# Minibinder variants against a putative amidophosphoribosyltransferase

The target was a putative amidophosphoribosyltransferase from Lewinellaceae.

Target sequence: MEVKIACPKCDWEPDGHKHWICDNCSTVFDTFETTGICPSCKKQFKDTECISCTKLSPHLDWYRNLDDWLMEQLAKIRERILADTE

Starting binder sequence: MSVKGEFLSLLIPIVKQTGHKIIAIILLKILKRKRKEYKKFFDSDEEYDKMVEEFERWIRKNNPYYNQ

Here is the predicted structure of the unmutated complex.
């Protein structure tokens, strides 16, 4: 499985441009450059709106397959270490 | 070697290979939020916690916007 950044509902991939507006201070920013944080007021946004399908999804869900990838890597490392122990 | 040392040696090149420094920050957030689930792959809680500290230190060196 491959790690990517994409809308969890429609698979739209962020393009590196500033599409998101902070509702606290009106700053326009790229939420995938800042991990869901407004760069001006530092407000953390738990959800991110997709500009393609207009649906809100938890910001962390956009980082596709990341926790599965982590578990896979840790399991592989553990198996290698155990195989080398005796 | 230990699980900590081998995992850190794998993480940093893979994060660089993806070309997205932000992925490292998200990985750190997941490791901290799901400590209970991920620490079980390590020999001890201390080994897991040291791995997280070393990864966070690497992120601070390589991402000047990270302050958490």
């Amino acid at each position: 499985m491959e790690v990517k950044i994409a809308c969890p509902k429609c698979d739209w991939e962020p393009d590196g441009h500033k599409h998101w507006i902070c509702d606290n201070c009106s700053t326009v920013f790229d939420t995938f450059e800042t991990t869901g944080i407004c760069p001006s007021c530092k407000k953390q946004f738990k959800d991110t709106e997709c500009i393609s399908c207009t649906k809100l999804s938890p910001h962390l869900d956009w980082y596709r397959n990341l926790d599965d990838w982590l578990m896979e890597q840790l399991a592989k490392i553990r198996e290698r270490i155990l195989a080398d122990t005796e | 070697m230990s699980v900590k040392g081998e995992f850190l040696s794998l993480l940093i090149p893979i994060v660089k290979q993806t070309g997205h420094k932000i992925i490292a920050i998200i990985l750190l957030k997941i490791l901290k939020r799901k400590r209970k689930e991920y620490k079980k792959f390590f020999d001890s809680d201390e080994e897991y916690d040291k791995m997280v500290e070393e990864f966070e230190r690497w992120i601070r060196k390589n991402n000047p916007y990270y302050n958490q």

All structures and effects on binding below are computed predictions, plausible guesses that were never measured.

## Trial 1: positions 6 and 38

With E to H at binder position 6 and Y to L at position 38, predicted binding was preserved. H6 gave up the salt bridge to target R80 but kept I77 and added I81. L38 retained only target L74, losing L70, M71 and a hydrogen bond to the D67 backbone. New contacts elsewhere may have compensated. The starting design remained the parent.

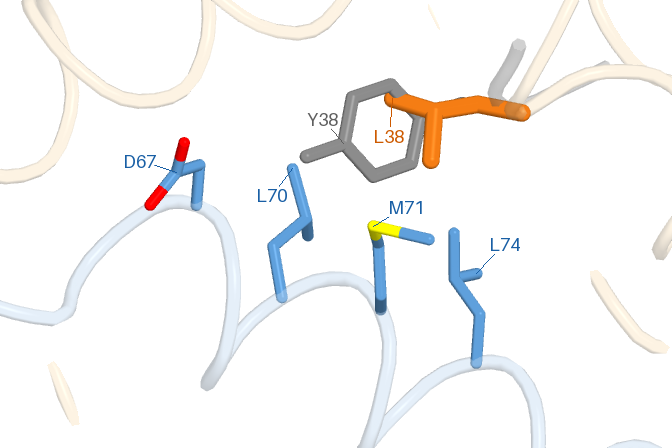
Y to L at position 38, with the old side chain gray, the new one orange and target D67, L70, M71 and L74 blue. The close-ups each come from a single predicted structure, whose polar contacts are dashed; the description keeps to bonds found in a majority of the models.

## Trial 2: positions 3 and 33

Once V to I at position 3 and R to L at position 33 were made, the modelled interaction stayed about the same. In the first helix, I3 reached target I77 and R78 as well as I81, while L33 in the second helix nearly lost target L60. The two effects may have cancelled, and neither mutation was kept.

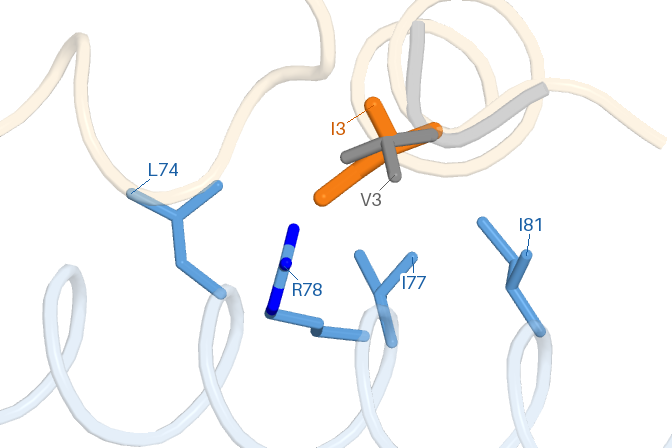
V to I at position 3, beside target L74, I77, R78 and I81.

## Trial 3: positions 29 and 33

For K to E at position 29 with R to F at position 33, predicted affinity declined. In the parent's second helix, K29 grazed target T35 and Q44, and R33 rested on L60. The variant could not be placed reliably, so contacts cannot explain the decline. It was dropped.

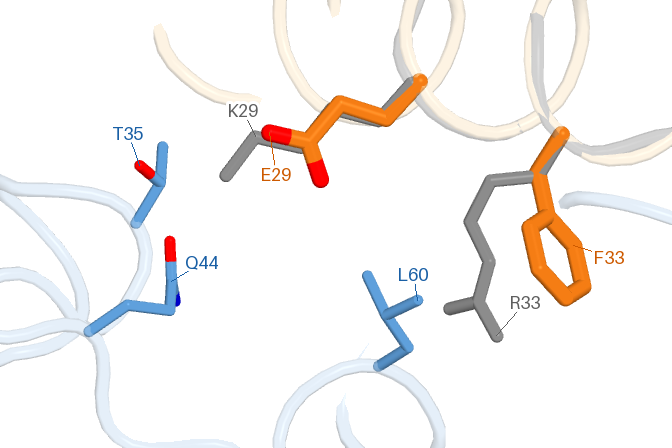
K to E at position 29 and R to F at position 33, laid onto the parent's pose near target T35, Q44 and L60.

## Trial 4: positions 1 and 14

Applied to the parent, M to Q at position 1 and I to F at position 14 favored predicted binding. Position 1 hardly met the target either way. In the first helix, I14 had contacted only target W69, whereas F14 spanned target V3, L66 and W69. The ring's wider hydrophobic coverage is the likelier cause, though it was not tested alone. Both mutations were carried forward.

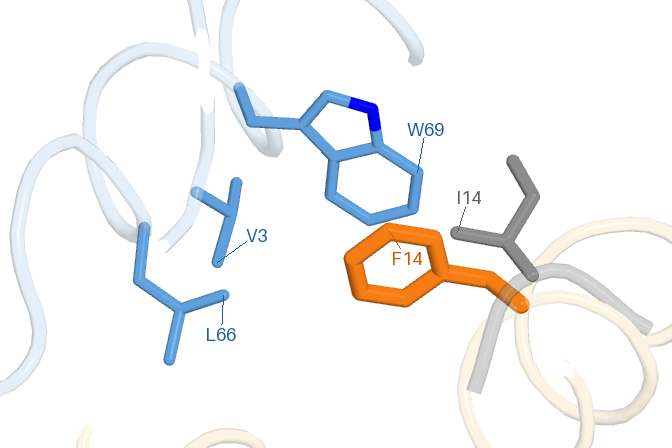
I to F at position 14, beside target V3, L66 and W69.

## Trial 5: position 22

Carrying I to G at position 22, the modelled complex appeared far more stable. Near the start of the second helix, I22 had lain against target F32, E33, T35 and Y63. G22 instead made a backbone-to-backbone hydrogen bond with F32, and binder H20 gained target P14 and F32. Removing the side chain probably let the backbones approach more closely. This became the parent.

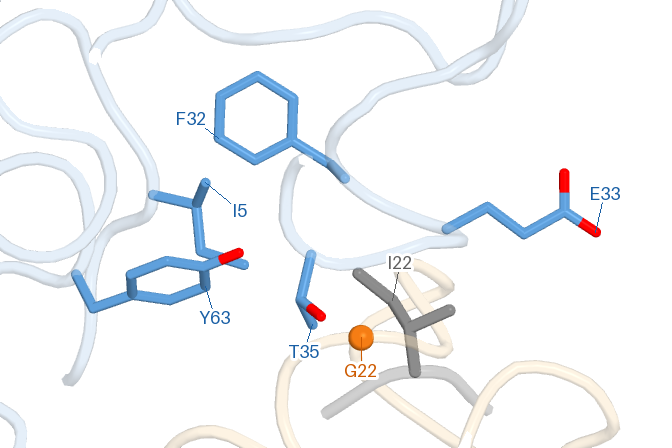
I to G at position 22, among target F32, E33, T35 and Y63.

## Trial 6: position 22

Under G to L at position 22, predicted binding was severely impaired. Leucine found target T34 and T35, but the hydrogen bond to F32 disappeared, and binder H20 lost target I5, P14 and F32. Bulk here seemed to prop the neighboring loop away from the target, so glycine stayed.

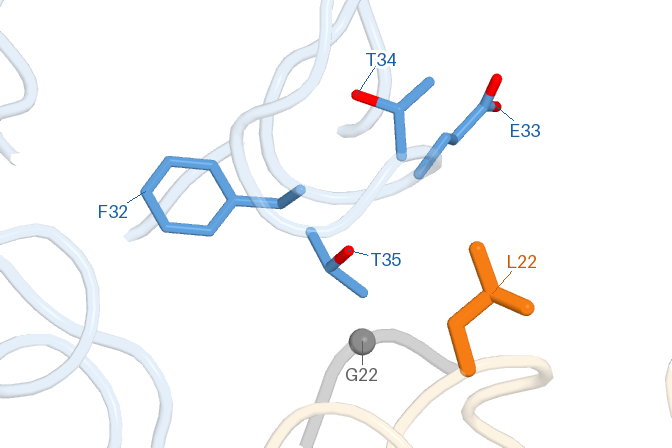
G to L at position 22, beside target F32, E33, T34 and T35.

## Trial 7: positions 20 and 23

Once H to K at position 20 and I to G at position 23 were made, the computed interaction was badly undermined. Loop residue H20 had touched target I5, P14 and F32, while K20 held no lasting contact. G23 lost the isoleucine's packing against target Y63 and L66. Either loss of nonpolar contact could have been responsible, and both mutations were discarded.

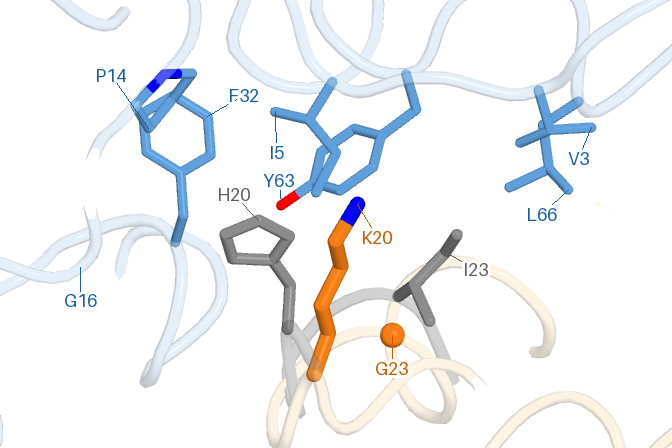
H to K at position 20 and I to G at position 23, with target I5, P14, F32, Y63 and L66.

## Trial 8: positions 14 and 23

With F to Y at position 14 and I to K at position 23, expected affinity fell below the parent's. Y14 kept target W69 but lost target V3 and L66. K23 left target Y63 and L66, and binder H20 also lost its packing. A hydroxyl and a charge probably suited this hydrophobic patch poorly, though their effects were not separated. Neither was kept.

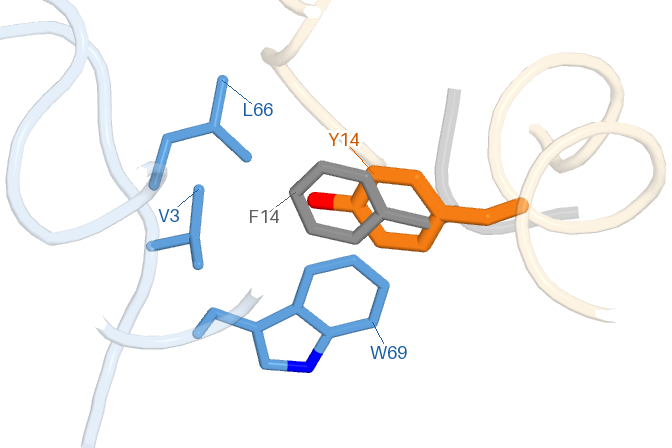
F to Y at position 14, near target V3, L66 and W69.

## Trial 9: positions 14 and 22

Together, F to V at position 14 and G to Y at position 22 strongly disfavored predicted binding. The short valine reached only target W69. Y22 lay against target E33 with no backbone bond to F32, and binder H20 lost target P14 and F32. This resembled the leucine result at position 22, although losing the F14 ring may also have mattered. The parent stood.

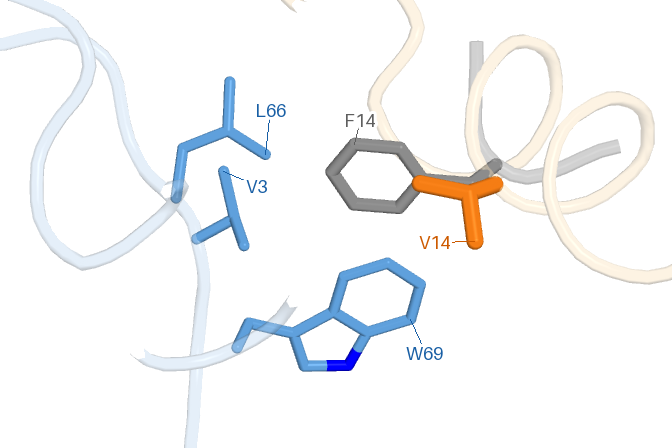
F to V at position 14, facing target V3, L66 and W69.

## Trial 10: positions 3 and 6

Carrying V to A at position 3 and E to H at position 6, the computed complex appeared less stable. A3 only brushed target I77 and I81, where valine had packed, and H6 again lacked the salt bridge to target R80. Since H6 was tolerated in trial 1, the smaller alanine is a reasonable suspect, but the backgrounds differed. The pair was dropped.

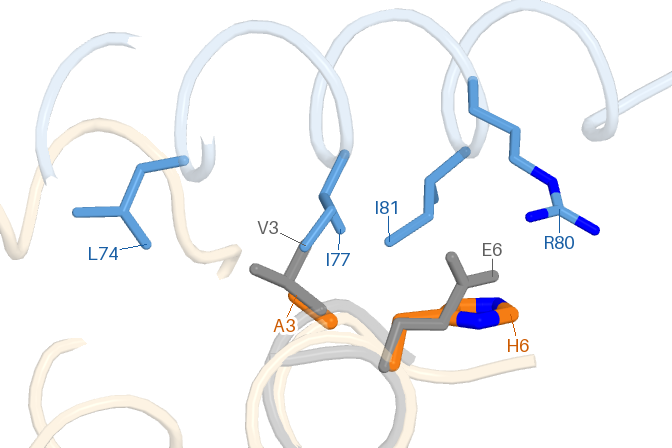
V to A at position 3 and E to H at position 6, with target I77, R80 and I81.

## Trial 11: positions 20 and 21

Predicted binding under H to V at position 20 and K to V at position 21 was impaired. V20 made only glancing contact with target I5 and F32, while position 21 stayed peripheral. Binder G22 lost its bond to target F32, and binder I23 lost target Y63 and L66. Adjacent beta-branched residues may have distorted the entry into the second helix. Neither was retained.

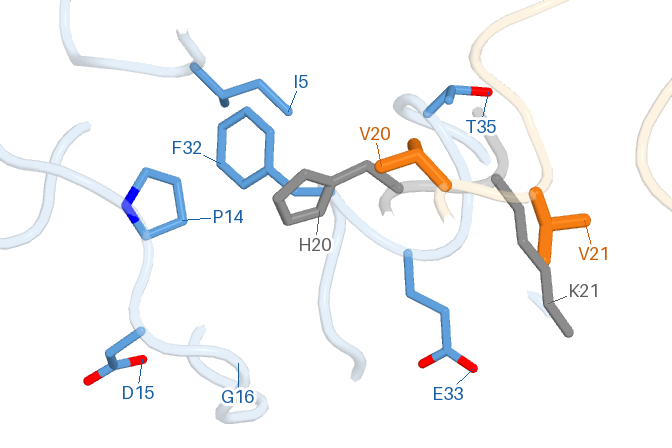
H to V at position 20 and K to V at position 21, near target I5, P14, F32 and E33.

## Trial 12: position 23

Once I to Y at position 23 was made, the modelled interaction weakened. Tyrosine kept target Y63 and L66 and added target V3 and I5, yet binder H20 lost target P14 and F32. The larger ring apparently gained its contacts at the loop's expense, and isoleucine stayed.

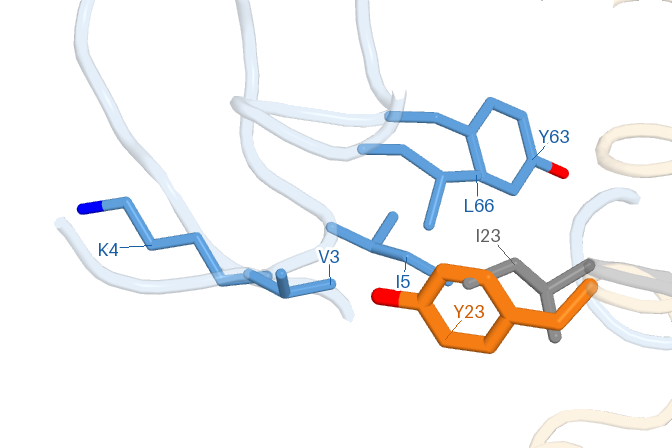
I to Y at position 23, among target V3, I5, Y63 and L66.

## Trial 13: positions 22 and 34

For G to A at position 22 with K to G at position 34, predicted affinity dropped sharply. A22 touched target T35 but lost the F32 backbone bond. In the loop after the second helix, G34 gave up the salt bridge to target D67. Even a methyl group may be too much at position 22, though this pair cannot establish that. Both mutations were discarded.

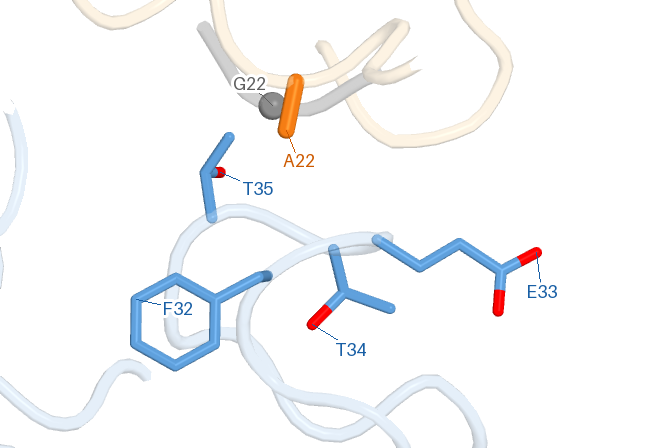
G to A at position 22, beside target F32, E33, T34 and T35.

## Trial 14: positions 26 and 27

Applied to the parent, I to K at position 26 and L to I at position 27 favored computed binding. In the second helix, I26 had contacted target T35, L60 and Y63. K26 lay along L60, Y63 and L66, hydrogen bonded to the L60 backbone and formed a salt bridge with target D61. I27 kept the leucine's partners, target L66 and L70.

Lysine's nonpolar stem and charged tip plausibly explain the gain, although the mutations were not separated. This became the parent.

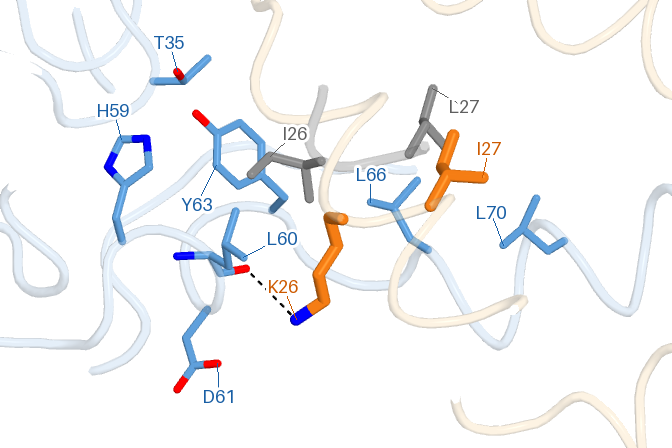
I to K at position 26 and L to I at position 27, with target L60, D61, Y63, L66 and L70.

## Trial 15: position 26

Carrying K to R at position 26, the predicted complex appeared less stable. Arginine still lay against target L60, Y63 and L66, but made neither the L60 backbone bond nor the D61 salt bridge. Its broader, flat tip presumably fitted less well despite the same charge. Lysine stayed.

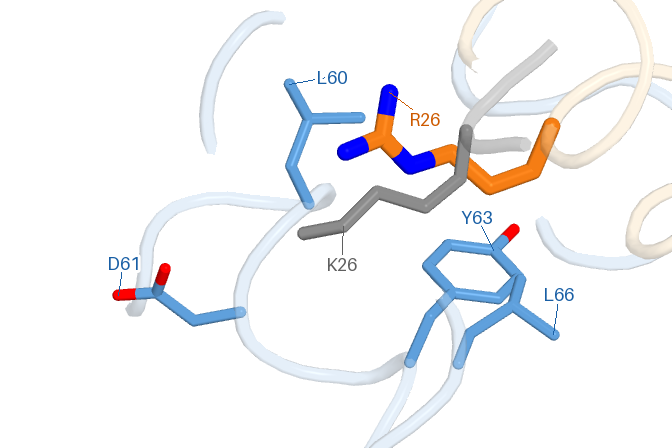
K to R at position 26, beside target L60, D61, Y63 and L66.

## Trial 16: position 22

Under G to L at position 22, now alongside K26, predicted binding was greatly impaired. In this parent G22 only skimmed the target, and binder H20 made the hydrogen bond to the target F32 backbone. L22 met target Q44 and L60, while binder I23, I25 and K26 lost target I5, T35 and Y63, respectively. Glycine was retained, its value apparently lying more in small size than in any one bond.

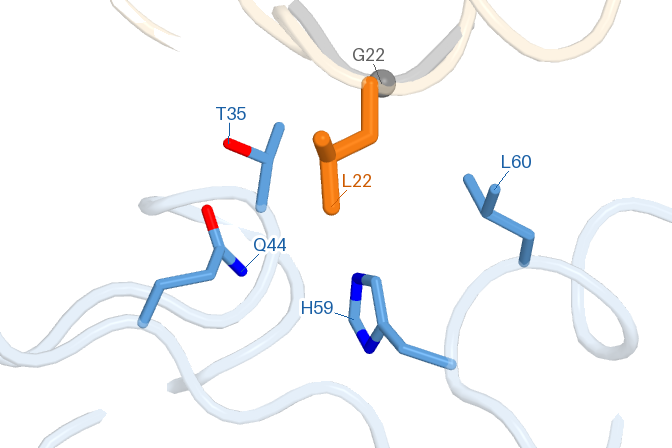
G to L at position 22, with the parent laid onto the new pose near target T35, Q44, H59 and L60.

## Trial 17: positions 20 and 34

Once H to L at position 20 and K to H at position 34 were made, the modelled interaction was about as strong as the parent's. L20 kept target I5 and replaced the F32 hydrogen bond with packing. H34 lost the salt bridge to target D67, which was presumably dispensable or offset by the leucine. The parent was unchanged.

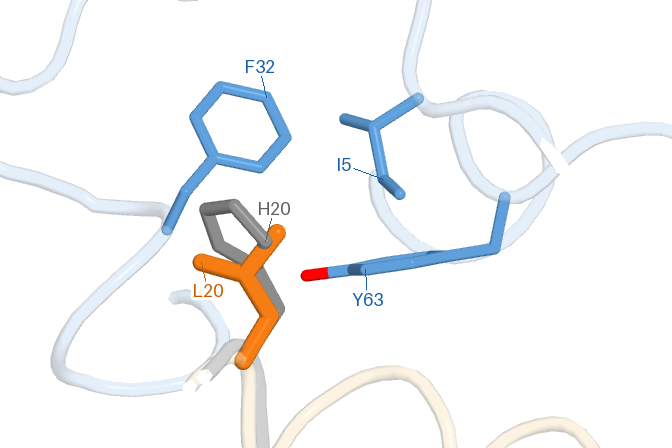
H to L at position 20, near target I5, F32 and Y63.

## Trial 18: position 7

Applied to the parent, F to R at position 7 was predicted to be binding-neutral. This first-helix residue kept target L74 and I77, lost L70 and came near the like-charged target R78. Arginine's long stem may have partly replaced the ring, helped by new contacts such as binder L31 with target L70. The mutation was not kept.

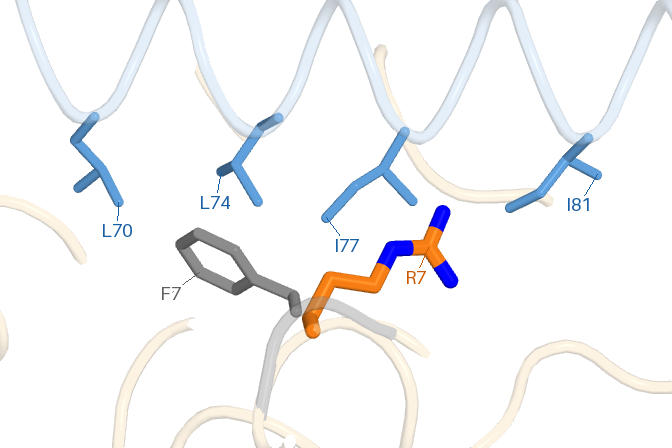
F to R at position 7, beside target L70, L74, I77 and I81.

## The best design and what the target favors

The best design came from trial 14, and its predicted binding was far better than the starting design's. It carried M to Q at position 1, I to F at 14, I to G at 22, I to K at 26 and L to I at 27.

Final binder sequence: QSVKGEFLSLLIPFVKQTGHKGIAIKILKILKRKRKEYKKFFDSDEEYDKMVEEFERWIRKNNPYYNQ

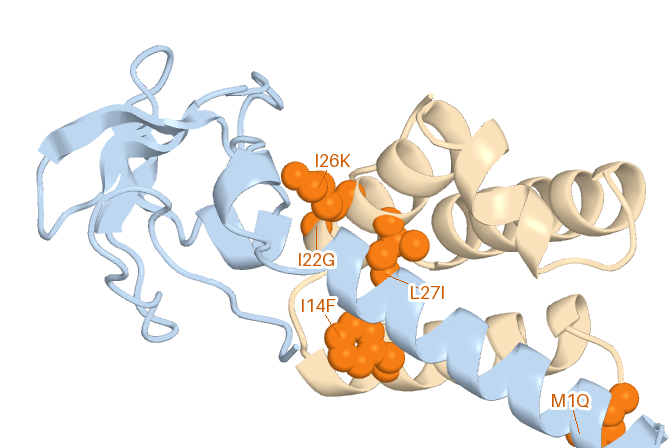
The final complex, with the target pale blue, the binder pale orange and side chains that differ from the start as orange spheres.

The predictions favored broad hydrophobic coverage of the target helix from L66 to I81, supplied by binder V3, F7, L10, F14, I27, I30, Y38, F41 and F42. At position 14, phenylalanine reached target V3 as well as W69, which isoleucine, valine and tyrosine did not. Binder E6 and K34 added salt bridges, but each of them, like F7 and Y38, was replaced in some variant without a net predicted cost.

The clearest predicted preferences lay around the start of the binder's second helix: glycine at 22 for a close approach, histidine or leucine at 20 against target I5 and F32, isoleucine at 23 against target Y63 and L66, and lysine at 26 to reach target D61 and the L60 backbone. The predictions argued against bulk at 22 above all, and also against tyrosine at 23 and arginine at 26. On the weaker evidence of paired mutations, they disfavored alanine at 3 or 22, lysine or valine at 20, and glycine or lysine at 23.